Scientist: The target is acylphosphatase: MDKKKRVHLIINGMVQGVCFRMETQRTAKSEGVFGWVRNLSNGDVEALLEGDEDAVNAVIQWCHQGPSFSRVDEVIIEDQEYQGEFQDFKITY

The starting antibody Fv is: VH: EVQLVQSGAEVKKPGESLKISCKGSGYSSTYHWIAWVRQMPGKGLEWMGMILPLVNVIRYSPSFQGQVTISADKSITTAYLQWSSLKASDTAMYYCARVDQDRGGAFLYWGQGTLVTVSS VL: DIVMTQTPLSSPVTLGQPASISCRSSQSLLHRNGETKLSWLQQRPGQPPRLLIYKVSNRLSGVPDRFSGSGAGTDFTLKISRVEAEDVGVYYCMQKFGRTYTFGGGTKVEIK

The predicted pose of the binder on its target:
């Protein structure tokens, strides 16, 4: 059963200037997850993930790790109702 | 009503293994970290670590890294704390708590505690 | 690890009088985003801990208004304006900074 999932993430730590957005995009595309990722002015990274539940969970798990030069202190996860809104995964600004 | 119900008290001998549980109810499983807290007899509270069952991410206190194993079964909304070989110094009350990220990571809901007694 | 030092260790108080509990951290708890993740817990005799205050000064719904929290940086205070018999127990501060939590050593409040 292909349960669908949509989540909003706030990623806190040493997460900007370390290729976080690029690697999130790469990971999301490899898992077939759609949505977007961006930097926030307070130093956090924000993402919206939408897709199959197992694929979205794999990206969430990766976000707790992050790129080699990052330090991920916290990932705040908010469940949202699936919309089927996205066809790609983009870095936004 | 959110509840955390822990497994019952344990009386063990040094060297034995043990796995205690913390079952949540009254909320959808998934996005909630479950923390484990030790309280030695007559002593204060110590954070041991926590798990996010949704994606099986585990964080340990440096003092407890390698001393215990934290795990979960998200299908039954249950977190576990386990020892491979108990010591007398493991005698304590063990609490689980659900972390509330909206309240700055405070421990809003607590289990009733599991008393573990390890004696020869 | 951030060390949380509570004082006093014991606070015997006459019924109806105030109590003040101090918690000091070994480094600033102010996050880059402006938050301070400092909580206060109450543990009555024979009971699990109970959350009273989160983010320094926010009283949880159902907690009496005689409890108040304050502080910033490294210095935090829990005050009980008029101690009642039901307030007997041990009070802990708890912090989150980065990935880990630490508790203060506890302050026992008792009626003298």
């Amino acid at each position: 059963m292909d349960k669908k999932k949509r989540v909003h993430l706030i990623i806190n730590g040493m997460v900007q200037g370390v290729c976080f957005r690029m690697e999130t995009q790469r990971t999301a595309k490899s898992e077939g997850v759609f949505g977007w990722v961006r930097n926030l002015s307070n130093g956090d990274v924000e993402a919206l993930l939408e897709g199959d539940e197992d694929a979205v969970n794999a990206v969430i798990q990766w976000c707790h790790q992050g790129p080699s030069f990052s330090r991920v202190d916290e990932v705040i996860i908010e469940d949202q109702e699936y919309q089927g809104e996205f066809q790609d995964f983009k870095i936004t600004y | 009503e959110v509840q955390l119900v822990q497994s019952g008290a344990e009386v063990k001998k040094p060297g034995e293994s043990l796995k205690i549980s913390c079952k949540g109810s009254g909320y959808s499983s998934t996005y909630h970290w479950i923390a484990w807290v030790r309280q030695m007899p007559g002593k204060g509270l110590e954070w041991m670590g926590m798990i996010l069952p949704l994606v099986n991410v585990i964080r340990y206190s440096p003092s407890f890294q390698g001393q215990v194993t934290i795990s979960a079964d998200k299908s039954i909304t249950t977190a576990y704390l386990q020892w491979s070989s108990l010591k007398a110094s493991d005698t304590a009350m063990y609490y689980c708590a659900r972390v509330d990220q909206d309240r700055g990571g405070a421990f809003l809901y607590w289990g009733q505690g599991t008393l573990v007694t390890v004696s020869s | 690890d951030i060390v949380m030092t509570q004082t006093p260790l014991s606070s015997p108080v006459t019924l109806g009088q105030p109590a003040s509990i101090s918690c000091r951290s070994s480094q600033s708890l102010l996050h880059r985003n402006g938050e301070t993740k400092l909580s206060w817990l109450q543990q009555r005799p024979g009971q699990p801990p109970r959350l009273l205050i989160y983010k320094v000064s926010n009283r949880l719904s159902g907690v009496p208004d005689r409890f108040s929290g304050s502080g910033a940086g490294t210095d935090f205070t829990l005050k009980i304006s008029r101690v009642e018999a039901e307030d007997v127990g041990v009070y802990y501060c708890m912090q989150k900074f980065g990935r880990t939590y630490t508790f203060g050593g506890g302050t026992k409040v008792e009626i003298k």

Where do they meet?

Colleague: Every structure and outcome here is a model's prediction, not a measurement. Numbering is sequential along each chain; H: and L: mark the heavy and light chains, and target residues have no prefix.

The site spans strands and a helix. On the helix, H:V55 rests against N57, I60 and Q61, while H:W33 and H:V57 meet H64. On the strands, L:K37 and L:K96 form salt bridges with E74, H:Q101 hydrogen-bonds to the V75 backbone, and H:Y31 reaches K5 and D79.

Scientist: What does L:R99Q do in CDR-L3?

Colleague: It ranks far higher and becomes the incumbent, the design that subsequent trials build on. Glutamine keeps arginine's hydrogen bond to the V72 backbone but gives up its packing against D73. Meanwhile H:Q101 gains a bond to E74, and L:K96 one to the D73 backbone. The shorter side chain may let its neighbours settle against the strand.

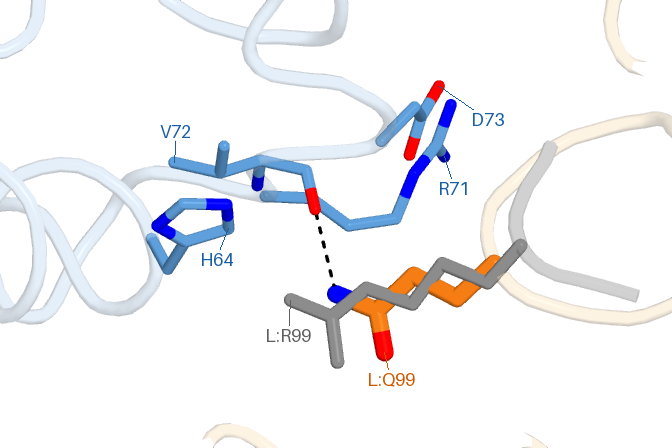
L:R99Q beside H64, R71, V72 and D73, with the old side chain gray, the new orange and the target blue. Here and below, any dashes link polar atoms that lie close in one sampled model; the text follows the consensus of the predictions, so the two can differ.

Scientist: And H:N56T with H:R59T, in CDR-H2?

Colleague: Predicted binding is weaker, so neither stays. H:56 only grazes Q61 either way. Threonine at H:59 loses arginine's hydrogen bond to the H64 backbone, and L:N33 loses its bond to D44. Either mutation could be responsible.

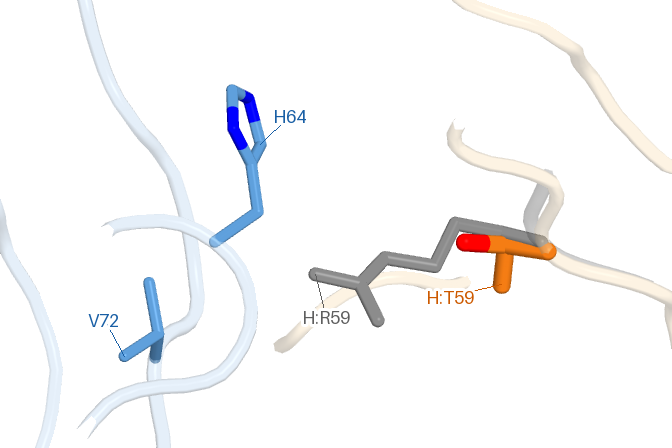
H:R59T with H64 and V72.

Scientist: What about H:S29F with H:D102F?

Colleague: The pair ranks higher and is carried forward. In CDR-H3, aspartate had no lasting contact, whereas H:F102 lies against I76, a natural hydrophobic partner for a ring. That plausibly explains the gain, although H:F29, which stays off the target, might help shape CDR-H1.

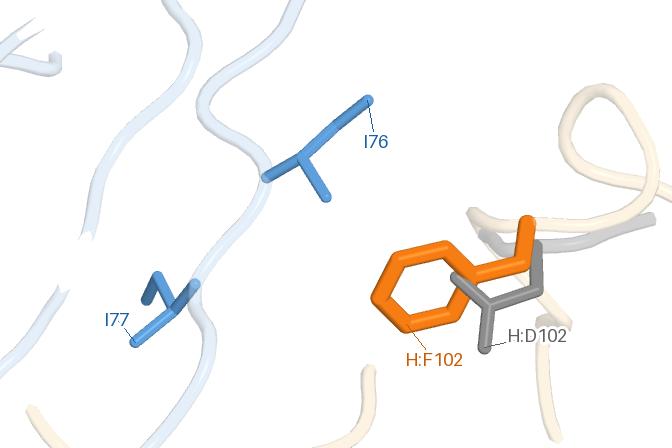
H:D102F near I76 and I77.

Scientist: How does H:Q101M with L:N33D fare?

Colleague: It is far less likely to bind, by the model, and is dropped. Methionine still touches E74 but loses glutamine's hydrogen bonds to E74 and the V75 backbone, along with the I76 contact. In CDR-L1, aspartate loses asparagine's bond to D44 and may be repelled by that acid. Both changes could hurt.

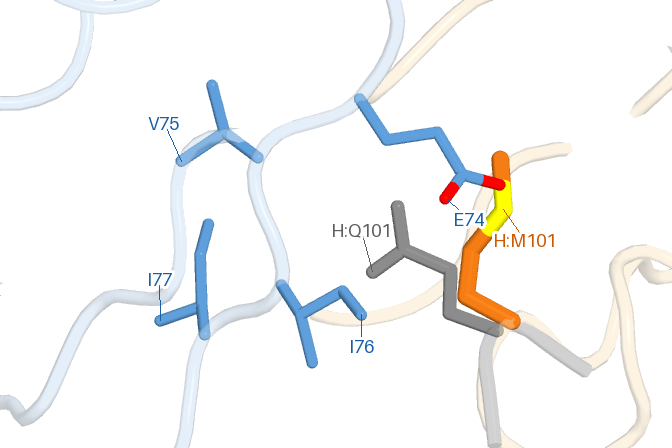
H:Q101M alongside E74, V75, I76 and I77.

Scientist: Suppose the mutations are H:G105S and L:F97L?

Colleague: Together they are predicted to be helpful, and both join the incumbent. Serine gives CDR-H3 a hydroxyl that bonds to E74, where glycine offered nothing. L:97 merely goes from brushing R71 to brushing D73, while L:H31 gains contact with N12 and a bond to D73. Serine seems the likelier contributor, but it is not isolated.

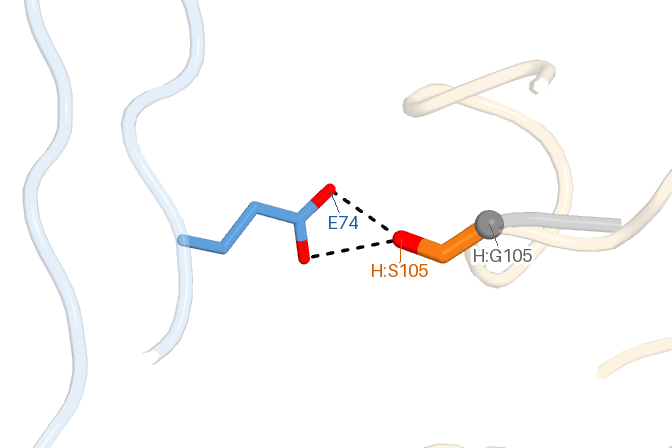
H:G105S next to E74.

Scientist: What happens with H:R59I and L:Q99K?

Colleague: The rank is about the same, so the incumbent stays. Isoleucine loses arginine's bonds to the H64 and V72 backbones, and lysine trades glutamine's V72 bond for contact with D73. Those bonds may be dispensable, or offset by a new one from H:Q101 to the I77 backbone.

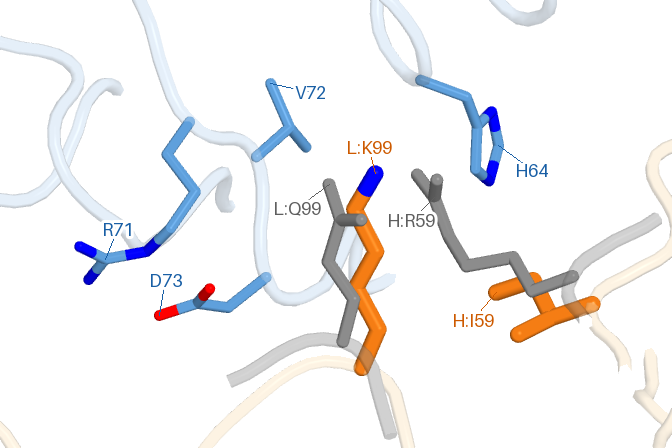
L:Q99K and H:R59I with H64, R71, V72 and D73.

Scientist: And H:L54F with L:K37Q?

Colleague: That ranks far lower and is set aside. The model cannot place this variant reliably, so its contacts are unknown. Beforehand, H:L54 only skims K5, N57, I60 and I77, while L:K37 pairs with E74. Neutral glutamine cannot keep that salt bridge, a likely cost, though the larger ring might also crowd the site.

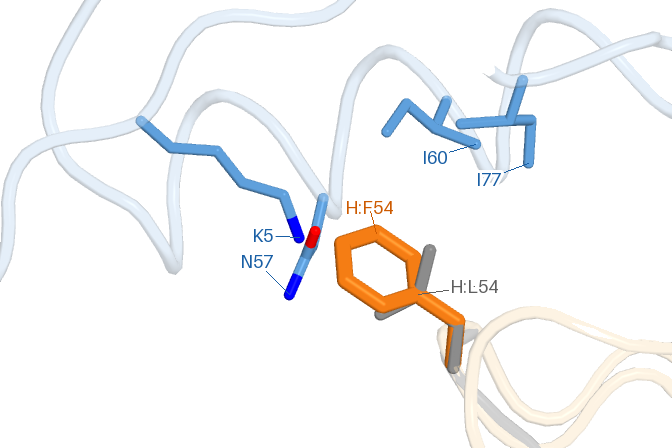
H:L54F, overlaid on the earlier design's pose, near K5, N57, I60 and I77.

Scientist: What does the trial of H:S105T with L:K96I show?

Colleague: Much weaker predicted binding, and neither is kept. Threonine has a hydroxyl but misses serine's bond to E74, perhaps because its extra methyl fits poorly. Isoleucine loses lysine's bond to the D73 backbone. H:Q101 also lets go of V75 and I76, suggesting a wider loosening along the strand.

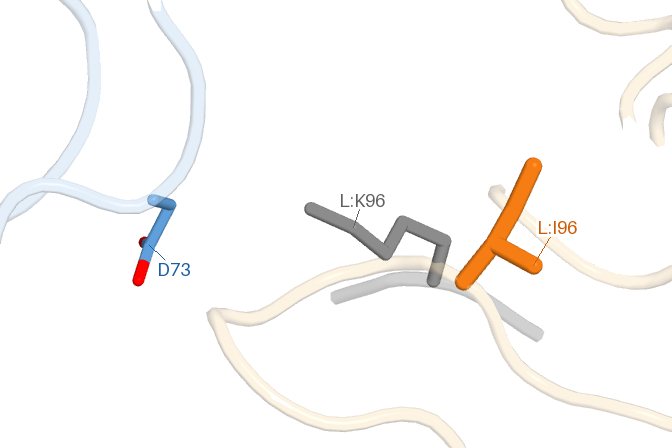
L:K96I beside D73.

Scientist: How about H:S105Q with L:H31F?

Colleague: This variant ranks far below the incumbent. Glutamine loses the E74 bond, and H:Q101 again leaves V75 and I76. Phenylalanine lies against N12 and G13 but cannot make histidine's bond to D73. H:105 may have little room beyond serine, though both larger residues come with a second mutation.

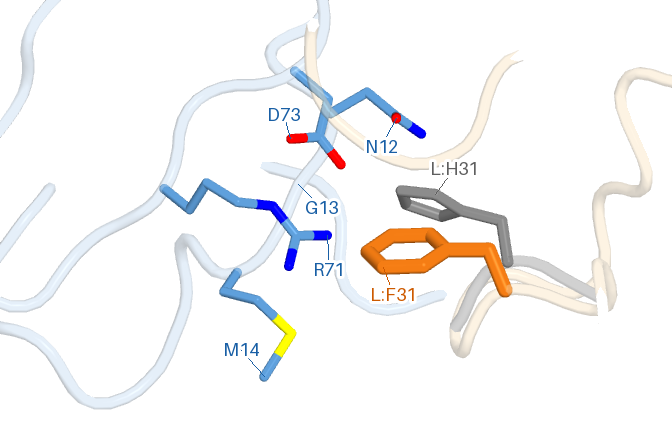
L:H31F among N12, G13, M14, R71 and D73.

Scientist: And H:R59W alone?

Colleague: It is predicted to be harmless, with no gain to carry forward. Tryptophan replaces arginine's backbone bonds with packing against H64 and D73, so this position apparently does not require a positive charge.

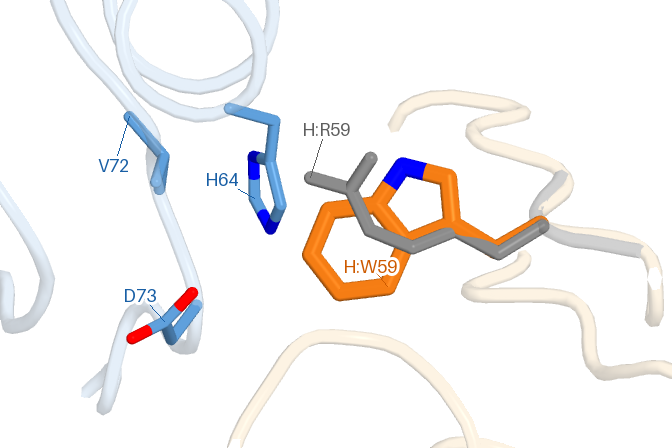
H:R59W with H64, V72 and D73.

Scientist: What comes of H:L54D with L:G98Y?

Colleague: Predicted binding hardly changes, and the incumbent remains. Aspartate keeps only a faint contact with N57, while tyrosine covers R71 and D73 where glycine scarcely reached D73. H:Y31 swaps its bonds to K5 and D79 for one to N57. The added surface brings no net benefit in this pairing.

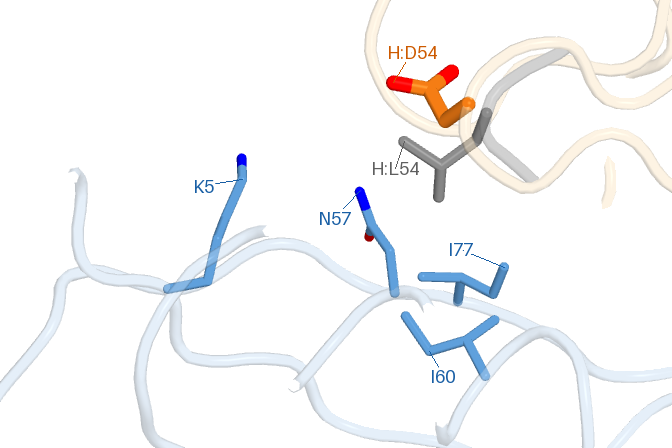
H:L54D near K5, N57, I60 and I77.

Scientist: And L:H31D with L:G98R?

Colleague: They rank about level with the incumbent and are not adopted. Aspartate loses histidine's contacts with N12 and D73, and arginine lies against R71, bringing like charges together. Both look unfavorable, so the contacts do not readily explain the tolerance.

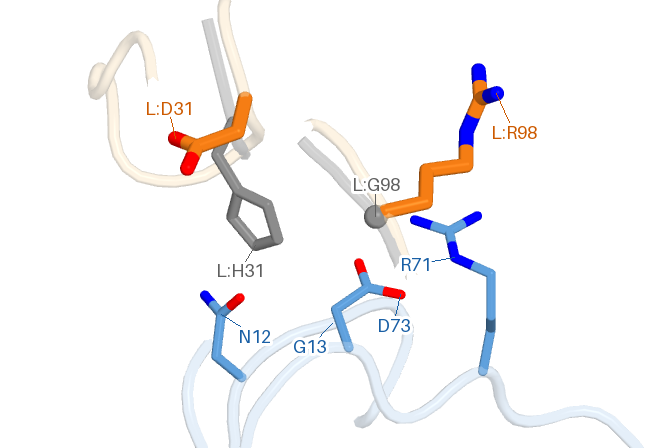
L:H31D and L:G98R with N12, G13, R71 and D73.

Scientist: What about L:H31Q with L:Q99R?

Colleague: The model finds that less likely to bind, so both are dropped. Glutamine loses the D73 bond and only brushes N12. Arginine keeps the V72 backbone bond and again leans on D73. Since replacing this arginine alone ranks so much higher, its return is the likelier cause.

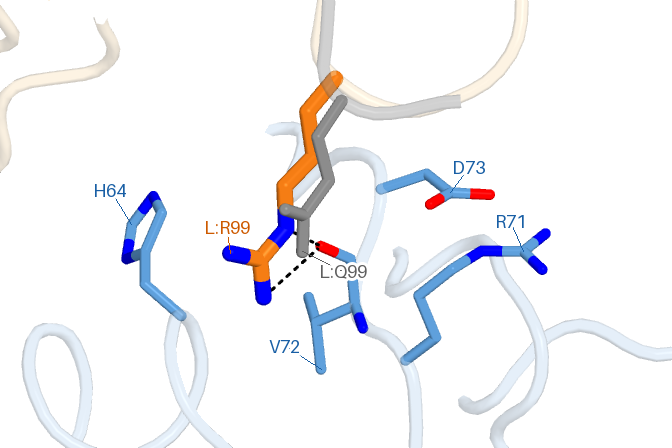
L:Q99R beside H64, R71, V72 and D73.

Scientist: How do H:Y31M and H:L54V compare with the incumbent?

Colleague: About equally, so it stands. Methionine touches K5 and D79 without tyrosine's hydrogen bonds, and valine, like leucine, makes only glancing contact. New contacts from H:Q101 to the I77 backbone and from H:F102 to E78 may compensate.

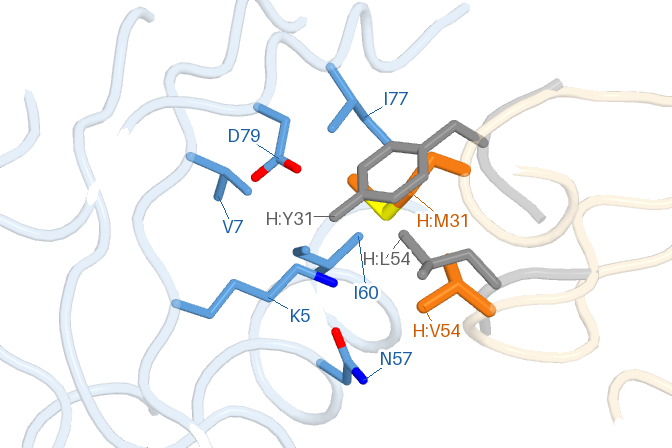
H:Y31M and H:L54V with K5, V7, N57, I60, I77 and D79.

Scientist: What does L:N33L do by itself?

Colleague: It is predicted to be very harmful and is discarded. Asparagine nestles against N42 and D44 and hydrogen-bonds to D44; with leucine, no dependable arrangement of the complex emerges. Leucine is similar in size but nonpolar, which suggests this patch needs the amide's hydrogen bonding.

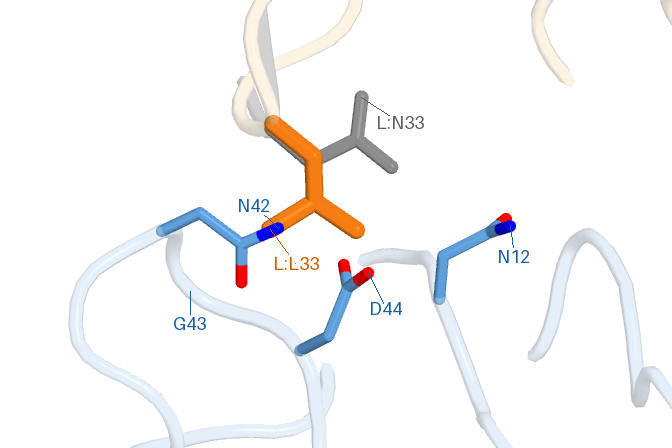
L:N33L, overlaid on the earlier design's pose, near N12, N42, G43 and D44.

Scientist: And L:L97D?

Colleague: The rank is essentially unchanged, and leucine stays. It only grazes D73, and aspartate makes no lasting contact, as suits a peripheral position.

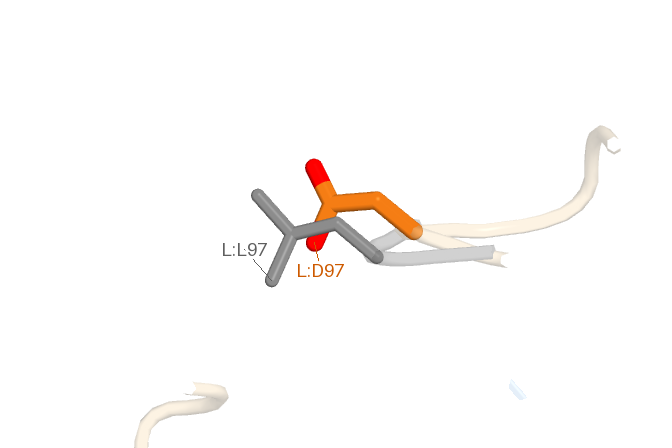
L:L97D, with no target residue close enough to draw.

Scientist: Which design is best overall?

Colleague: The one carrying H:S29F, H:D102F, H:G105S, L:F97L and L:R99Q. It ranks far above the start, with a confidently predicted interface: VH: EVQLVQSGAEVKKPGESLKISCKGSGYSFTYHWIAWVRQMPGKGLEWMGMILPLVNVIRYSPSFQGQVTISADKSITTAYLQWSSLKASDTAMYYCARVDQFRGSAFLYWGQGTLVTVSS VL: DIVMTQTPLSSPVTLGQPASISCRSSQSLLHRNGETKLSWLQQRPGQPPRLLIYKVSNRLSGVPDRFSGSGAGTDFTLKISRVEAEDVGVYYCMQKLGQTYTFGGGTKVEIK

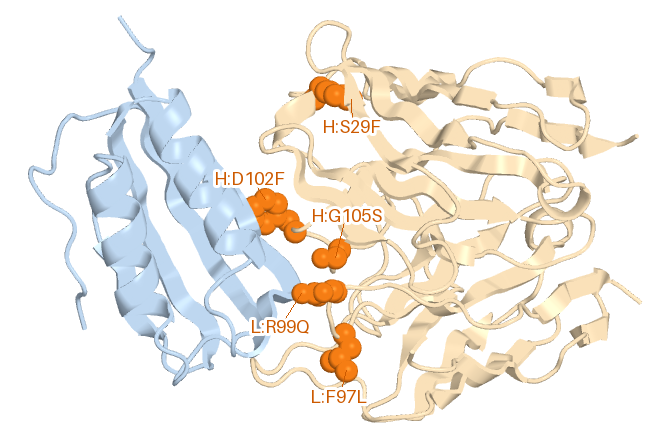
The whole final complex, with the target pale blue, the binder pale orange and side chains that differ from the start as orange spheres.

Scientist: So what does this target want from a binder?

Colleague: The predictions favor well-fitted polar partners along the strand from V72 to V75: glutamines at L:99 and H:101 and lysine at L:96 for its backbone, with lysine at L:37 and a small serine at H:105 for E74. They also favor asparagine at L:33 facing D44. Hydrophobic contacts flank these, with H:F102 against I76, and H:W33, H:V55 and H:V57, never varied here, against the helix.

Single mutations give the clearest warnings: avoid arginine at L:99 and leucine at L:33. Paired mutations argue, less specifically, against removing either lysine, enlarging H:S105, or placing methionine at H:101 or an acid at L:33. The predictions leave more freedom at H:31, H:59, L:97 and L:98.